# An antibody Fv against a DUF4242 domain-containing protein

A glutamate on a surface loop sat where the antibody's heavy and light chains met, pairing with an arginine from one and lying against a tyrosine from the other. It belonged to the target, a bacterial DUF4242 domain-containing protein. All structures and binding effects described here were computed, and none was tested by experiment.

Target sequence: MPRYVVERDLPDAGKLSSSDLQGISQKSCDVLEQLGPKVQWVESYVTDDKVYCVYISPDETLIRKHAELGEFPVTSIKEVKTIIDPTTAE

Starting design: VH: EVQLVESGGGLVQPKGSLKLSCAASGFTFSDSLMNWVRQAPGKGLEWVARIEDEIVNYATYYADSVKDRFTISRDDSQSMLYLQMNNLKTEDTAMYYCVRTSVEENPSGLYPFMKYWGQGTLVTVSA VL: DIQMTQSTSSLSASLGDRVTISCRASQDVIIFLNWYQQKPDGTVKVLIYYISTLDSGVPSRFSGSGSGTDYSLTISNLEQEDIATYFCQQTFKFPWTFGGGTKLEIK

Co-folded model of the target and the binder:
């Protein structure tokens, strides 16, 4: 099943409190429950002013619908073609 | 060009019923999340109802003030949004707007929000 | 429900003025804060979404700011066409709620 990286502009994301991050995460989880088990949120990386979210989904359409249903901004959506790590050098 | 045209407003007595329509054009209606928002004379905006698309089985949401009296529905083949209003009350008197949650696609991404509003149709509930 | 409060219901200002319209949420809405303009003829347009992002075609004299529970819309050089009522809206949690509106008039 394909993996996607979603970039989101979130002003001052790096300053969000634990309770803010909990609230955003709950909003995302509520939408994912609506969409069903085909879309899986793996993790998100919160930086100073951007959030990079990783999903497993059959296609990009469900990723776009997640953003629409949850009112989440999306700067880009990229399908992961391959994953590399230190073991790839071996 | 996105167009949303409401119709079906008018004068109705308390406890009466009325059905509003919104004809949509200029976009793929079947992929859109649609809303009704109302404004009582001299008052602010109030979100009334939302209907989602087929991917989420046309899930519906209602404001508490209209729950169990109003029913939002859609006909994707005709690009029509509806609001069935039953057991109307004088406080339901308002301009009713058809509103599309839009996803703008451009080099800068997707931004889902209530971008496109119709001109409204007036509902007056009085004896 | 999240209540949105615009404590100023009506505001008068002169052409060219810098005007700030305030909005307070009953709880943190994080980034999920939009601003709408309703012209005297009833036409509604979005101005700003996610606190500070201007919609396409909105003049740069409009700006948005804020965080937590306190948000502002600023018009830096008031023009005649800016006569309208301005509403904030939160989309963090259902039900989506609007502020009561701030009617802007030119002296």
């Amino acid at each position: 099943m394909p993996r996607y990286v979603v970039e989101r502009d979130l002003p001052d994301a790096g300053k969000l409190s634990s309770s803010d991050l909990q609230g955003i995460s709950q909003k995302s989880c509520d939408v994912l429950e609506q969409l069903g088990p085909k879309v899986q949120w793996v993790e998100s990386y919160v930086t100073d002013d951007k959030v990079y979210c990783v999903y497993i989904s059959p296609d990009e359409t469900l990723i776009r619908k997640h953003a629409e249903l949850g009112e989440f901004p999306v700067t880009s959506i990229k399908e992961v073609k391959t994953i590399i790590d230190p073991t790839t050098a071996e | 060009e996105v167009q949303l045209v409401e119709s079906g407003g008018g004068l109705v007595q308390p406890k009466g019923s009325l059905k509003l329509s919104c004809a949509a054009s200029g976009f793929t209606f079947s992929d859109s999340l649609m809303n009704w928002v109302r404004q009582a004379p001299g008052k602010g905006l109030e979100w009334v109802a939302r209907i989602e698309d087929e991917i989420v089985n046309y899930a519906t949401y209602y404001a508490d003030s209209v729950k169990d009296r109003f029913t939002i529905s859609r006909d994707d083949s005709q690009s029509m949004l509806y609001l069935q209003m039953n057991n109307l009350k004088t406080e339901d008197t308002a301009m009713y707007y058809c509103v599309r949650t839009s996803v703008e696609e451009n080099p800068s991404g997707l931004y889902p929000f209530m971008k496109y509003w119709g001109q409204g149709t007036l509902v007056t509930v009085s004896a | 429900d999240i209540q949105m409060t615009q404590s100023t219901s009506s505001l008068s200002a002169s052409l060219g003025d810098r005007v700030t319209i305030s909005c307070r949420a009953s709880q943190d809405v994080i980034i999920f804060l939009n601003w709408y303009q309703q012209k005297p003829d009833g036409t509604v347009k979005v101005l700003i979404y996610y606190i500070s992002t201007l919609d396409s075609g909105v003049p740069s004299r409009f700006s948005g700011s804020g965080s937590g529970t306190d948000y502002s819309l600023t018009i830096s050089n008031l023009e005649q066409e800016d006569i309208a009522t301005y509403f904030c809206q939160q989309t963090f949690k259902f039900p989506w709620t609007f502020g009561g509106g701030t009617k802007l008039e030119i002296k």

Antibody residues carry the prefix H: or L: for the heavy or light chain and are numbered sequentially along each. Target residues, such as that glutamate, Glu71, have no prefix. Each trial applied a mutation chosen by a script to the best design so far, called the parent.

## The heavy-chain loops

Trial 1 made H:p.Asp53Asn in CDR-H2, where the aspartate lay against Lys65 and formed a salt bridge with it. Versus the parent, the variant was predicted to be a far weaker binder. It could not be placed reliably on the target, so the contacts did not reveal why so small a change cost so much.

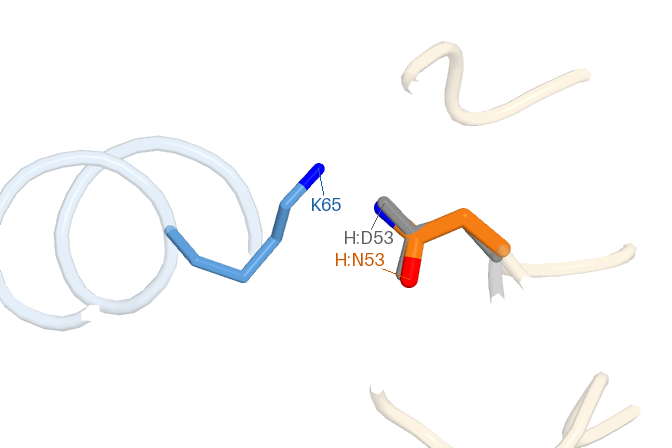
H:p.Asp53Asn laid onto the parent's pose beside Lys65, with the old side chain gray, the new one orange and the target blue. The close-ups each come from a single predicted structure, whose polar contacts are dashed; a bond that most other predictions lack is treated as absent in the text.

Trial 2, H:p.Ile55Arg, replaced a CDR-H2 isoleucine that also rested on Lys65. It was worth a look because it severely impaired predicted binding. No dependable pose emerged, but a long, positive side chain next to a lysine may have caused repulsion or crowding.

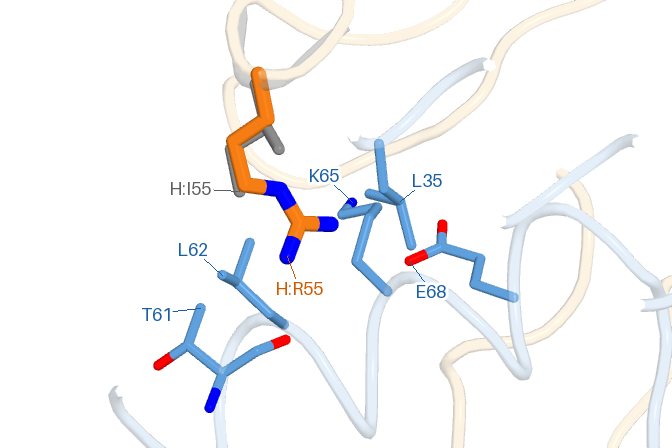
H:p.Ile55Arg laid onto the parent's pose near Leu35, Leu62, Lys65 and Glu68.

Trial 3 made H:p.Leu110Ile in CDR-H3. The leucine touched Arg64 and Val74, and its backbone hydrogen-bonded to that of Val74, a strand residue. Predicted affinity stood about level with that of the parent, which was retained. Isoleucine kept the same contacts, suggesting that side-chain branching mattered little here.

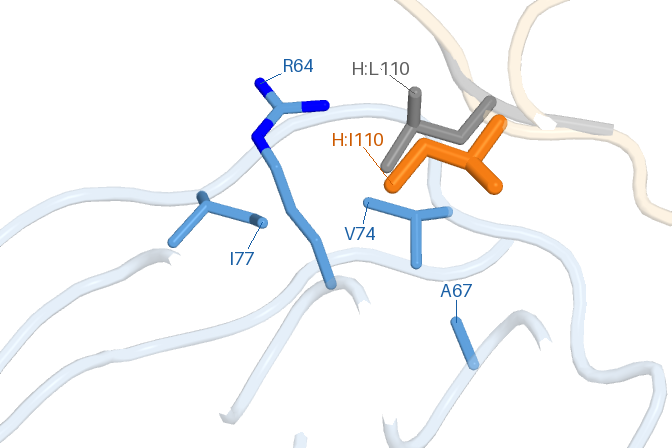
H:p.Leu110Ile with Arg64, Ala67, Val74 and Ile77.

Trial 4, H:p.Val56Gln, changed a CDR-H2 valine nestled against the helical residues Gln34, Leu35 and Leu69. The mutation was expected to weaken binding greatly, and the starting design remained the parent. The variant's placement was uncertain. A longer, polar side chain probably fitted poorly against the leucines.

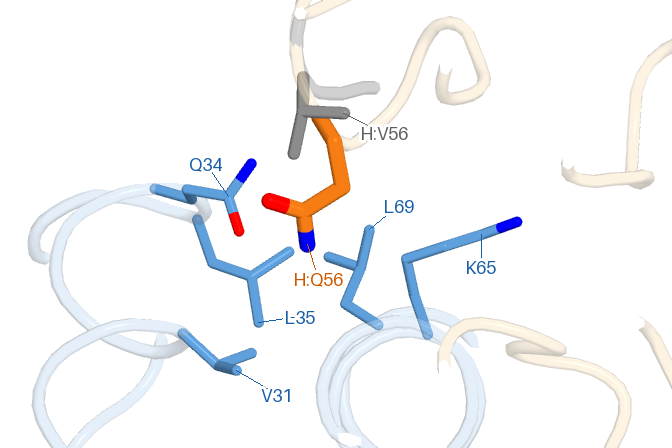
H:p.Val56Gln laid onto the parent's pose near Gln34, Leu35 and Leu69.

## The stretch from Glu71 to Val74

Trial 5 made L:p.Phe32Trp in CDR-L1, where the phenylalanine lay against Lys27 and Phe72. The variant was predicted to bind more strongly than the parent and took its place. Tryptophan kept those contacts, reached Ile24 and hydrogen-bonded to the backbone of Glu71, while L:Phe92 also gained contact with Ile24. The indole probably helped by offering both a broader surface and an NH donor, which phenylalanine lacks.

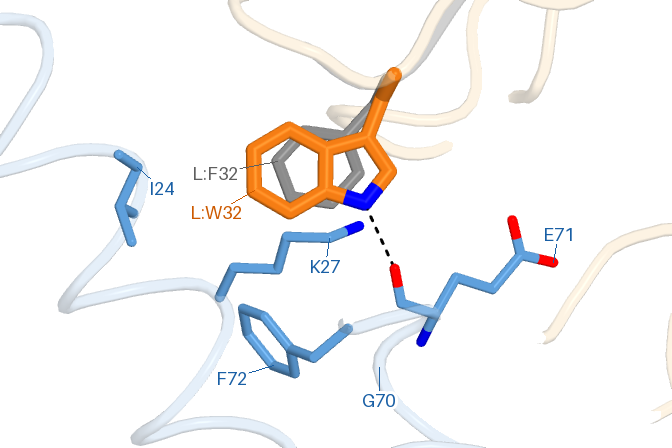
L:p.Phe32Trp with Ile24, Lys27, Glu71 and Phe72.

Trial 6, H:p.Leu110Tyr, returned to the leucine touching Arg64 and Val74. It was notable for hardly moving predicted binding, and it was not kept. Tyrosine preserved the old contacts, reached Ala67 and hydrogen-bonded to the backbone of Arg64. These additions brought no evident benefit, perhaps because the position contributed mainly through its backbone bond to Val74.

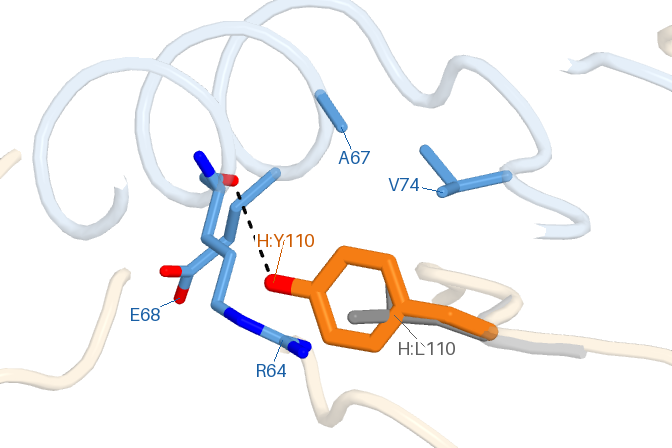
H:p.Leu110Tyr with Arg64, Ala67, Glu68 and Val74.

Trial 7 made L:p.Trp96Tyr in CDR-L3, where the tryptophan leaned on Glu71. Computed affinity stood above the parent's, and the mutation was carried forward. Tyrosine still touched Glu71 and now hydrogen-bonded to it. A hydroxyl is a good partner for a carboxylate, which probably outweighed the packing lost between L:Thr91 and Glu71 and between L:Phe92 and Ile24.

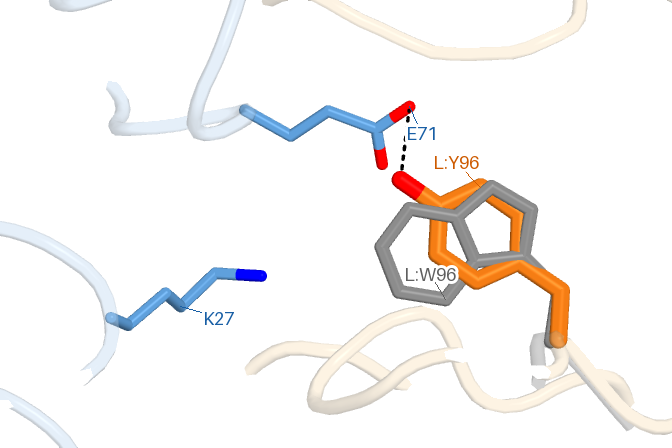
L:p.Trp96Tyr with Lys27 and Glu71.

## CDR-L1 and the helix bearing Ile24

Trial 8, L:p.Ile30Leu, altered a side chain resting on Asp20 and Ile24. It was expected to weaken binding and was dropped. Leucine touched the same residues, and L:Thr91 regained its packing against Glu71, so the contacts did not explain the loss.

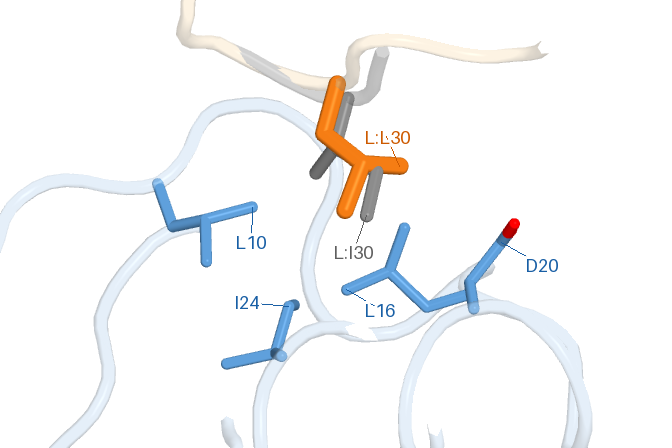
L:p.Ile30Leu with Leu10, Leu16, Asp20 and Ile24.

Trial 9, L:p.Trp32Asp, replaced the tryptophan that covered Ile24, Lys27 and Phe72 and bonded to the Glu71 backbone. Against the parent, this variant was modelled as a much weaker binder and was discarded. Aspartate traded those interactions for a salt bridge with Lys27, while L:Asp28, L:Ile30 and L:Tyr50 gained some packing. An ion pair apparently could not replace an aromatic ring on this largely nonpolar patch.

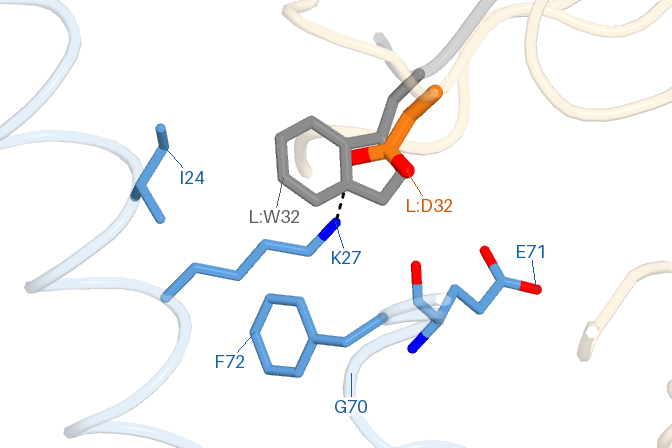
L:p.Trp32Asp with Ile24, Lys27, Glu71 and Phe72.

## Along CDR-H3

Trial 10 repeated H:p.Leu110Ile in the current parent, whose leucine still met Arg64 and Val74. The repeat was informative because predicted binding again barely changed, and the parent stayed. Isoleucine kept the packing and the backbone bond to Val74, consistent with a tolerant position. Elsewhere, L:Phe92 touched Ile24 again.

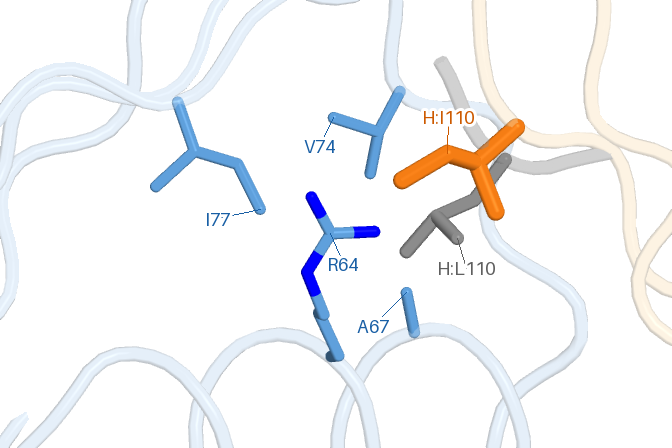
H:p.Leu110Ile beside Arg64, Ala67, Val74 and Ile77.

Trial 11, H:p.Ser108Arg, changed a serine that only grazed Val74 and Thr75. Modelled affinity stood roughly level with the parent's, so serine remained. Arginine formed a salt bridge with Asp9, but at the rim of an interface, competition from water and the cost of ordering a long side chain may cancel such a gain.

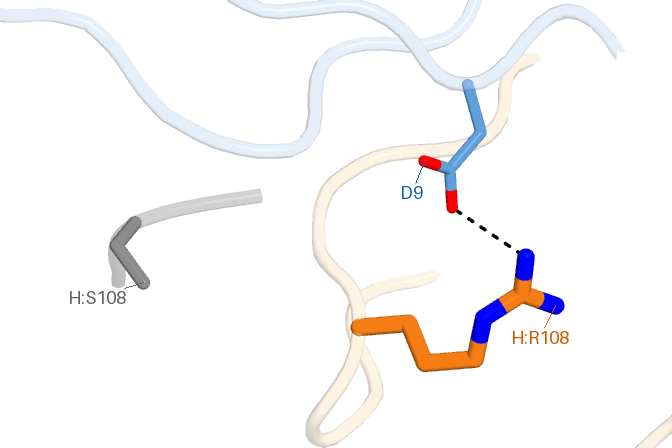
H:p.Ser108Arg with Asp9, the parent laid onto the variant's pose.

Trial 12 made H:p.Pro112Ala, at a proline then in contact with Glu68 and Glu71. The mutation was expected to improve binding and joined the parent. Alanine touched only Glu71, and H:Leu110 lost its packing against Arg64, while L:Asp28 settled against Asp20 and L:Phe92 against Ile24. The local contacts offered no clear explanation, although removing the proline ring may have let the Fv sit more favorably.

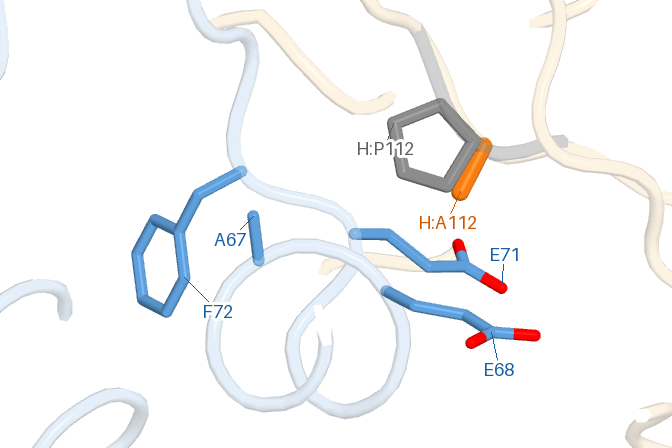
H:p.Pro112Ala with Ala67, Glu68, Glu71 and Phe72.

## The flanks at Lys65 and Asp20

Trial 13, H:p.Asp53Gly, removed the aspartate that touched and paired with Lys65 but also lay near the like-charged Glu68. The variant was predicted to bind about as well as the parent and was not adopted. Glycine made no lasting contact with the target, so the salt bridge seemed dispensable, at least in this parent. That left the large predicted loss with asparagine, in the starting design, unexplained.

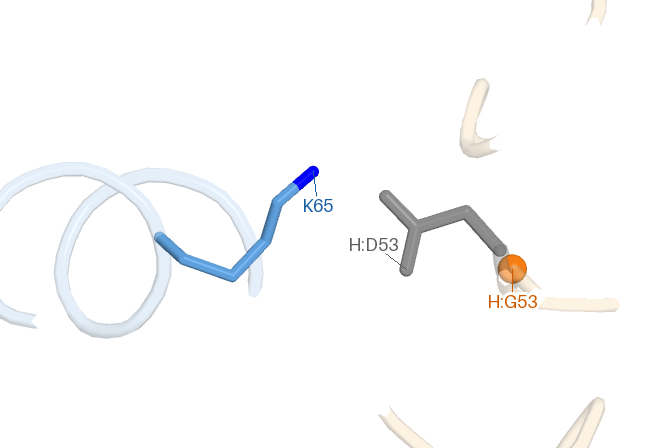
H:p.Asp53Gly with Lys65.

Trial 14 made L:p.Asp28Gln in CDR-L1, where the aspartate pressed against Asp20 despite their shared negative charge. It deserved attention because computed binding hardly shifted, leaving the parent in place. Glutamine kept the packing and hydrogen-bonded to Asp20, and L:Trp32 gained packing against Glu71. The original repulsion may have been mild, perhaps screened by water.

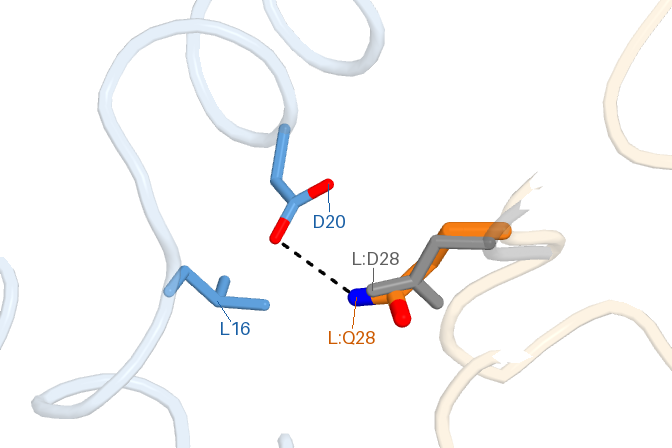
L:p.Asp28Gln with Leu16 and Asp20.

## The third loop of each chain

Trial 15 made L:p.Phe92Pro in CDR-L3. The phenylalanine lay across Gly23, Ile24 and Lys27, and its backbone hydrogen-bonded to Lys27. Predicted affinity stood far below that of the parent, which was kept. Proline held the hydrogen bond and touched Lys27, Gly70 and Glu71, but left Gly23 and Ile24. Packing also disappeared between L:Trp32 and Lys27, L:Tyr96 and Glu71, and H:Asp53 and Lys65. Losing the aromatic cover on the helix, together with proline's backbone constraint, probably unsettled the wider interface.

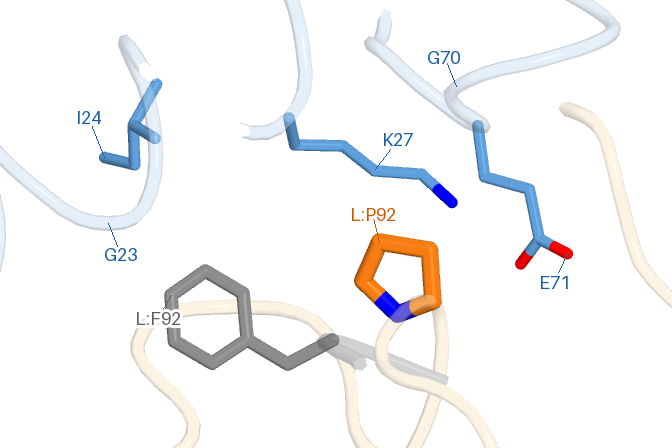
L:p.Phe92Pro with Gly23, Ile24, Lys27, Gly70 and Glu71.

Trial 16, H:p.Ser108Asn, changed the CDR-H3 serine that now brushed Asp9, Val74 and Thr75. It was expected to leave binding much as it was, and was not carried forward. Asparagine merely skimmed Val74 and Thr75, as would suit a peripheral position that contributed little.

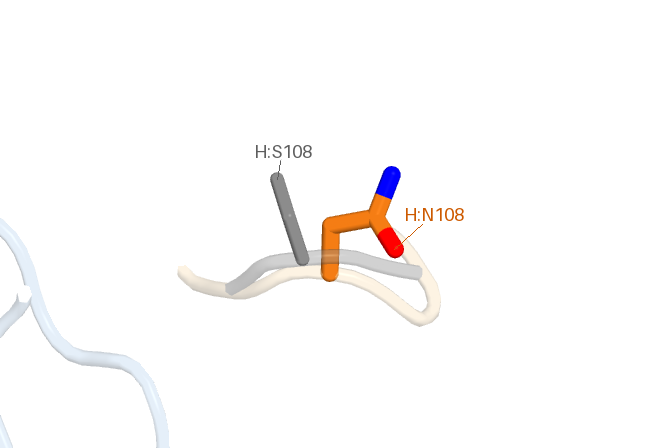
H:p.Ser108Asn, with no target residue near enough to draw.

Trial 17, L:p.Phe92His, again replaced the ring covering Gly23, Ile24 and Lys27. Compared with the parent, the variant was predicted to be the weaker binder. Histidine kept the Gly23 contact and the backbone bond to Lys27 but no longer packed against Ile24 or Lys27. L:Tyr96 lost its packing against Glu71, although L:Tyr50 gained some there and H:Ala112 reached Glu68. A smaller, more polar ring probably covered the helix less well.

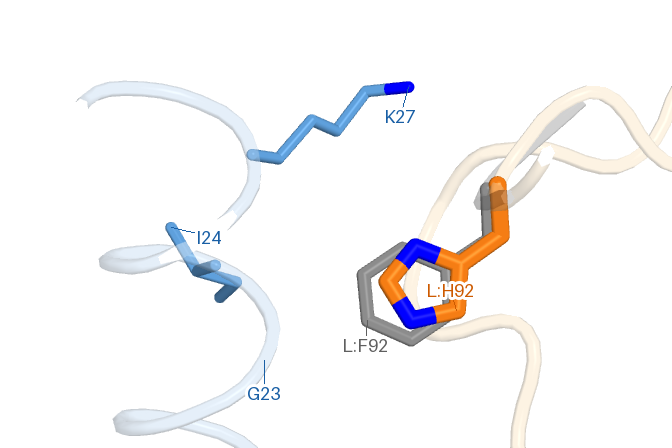
L:p.Phe92His with Gly23, Ile24 and Lys27.

## The whole interface

The best design was L:p.Phe32Trp/L:p.Trp96Tyr/H:p.Pro112Ala. It was predicted to bind far better than the starting design, and its interface was modelled with confidence.

Final design: VH: EVQLVESGGGLVQPKGSLKLSCAASGFTFSDSLMNWVRQAPGKGLEWVARIEDEIVNYATYYADSVKDRFTISRDDSQSMLYLQMNNLKTEDTAMYYCVRTSVEENPSGLYAFMKYWGQGTLVTVSA VL: DIQMTQSTSSLSASLGDRVTISCRASQDVIIWLNWYQQKPDGTVKVLIYYISTLDSGVPSRFSGSGSGTDYSLTISNLEQEDIATYFCQQTFKFPYTFGGGTKLEIK

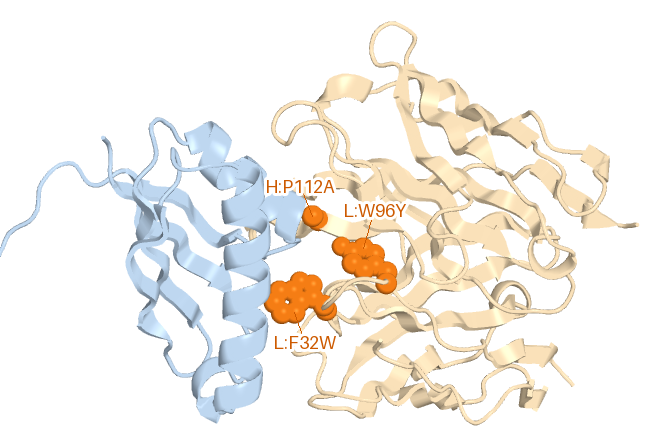
The final complex, with the target pale blue, the antibody pale orange and the side chains that differ from the start as orange spheres.

The predictions favored aromatic light-chain residues around Glu71 and the helix face formed by Gly23, Ile24 and Lys27. L:Trp32 combined broad packing with a bond to the Glu71 backbone, L:Tyr96 offered that glutamate a hydroxyl, and L:Phe92 covered the helix with a nonpolar ring. Nearby, L:Ile30 was preferred to leucine. H:Arg50 kept its salt bridge with Glu71, though no trial tested its importance.

On the heavy chain, the models favored hydrophobic H:Ile55 and H:Val56 against Leu35, Leu62, Lys65 and Leu69, and small H:Ala112 over proline. H:Leu110 tolerated isoleucine and tyrosine, both of which kept the backbone bond to Val74. The replacements tried at H:Ser108 and L:Asp28 made little difference.

The predictions argued against arginine in place of H:Ile55, glutamine in place of H:Val56, and smaller or more polar substitutes for L:Trp32 and L:Phe92. Asparagine in place of H:Asp53 was also disfavored, although glycine was tolerated in a later parent. New salt bridges brought no predicted gain, and added hydrogen bonds accompanied one only where an aromatic ring delivered them to Glu71.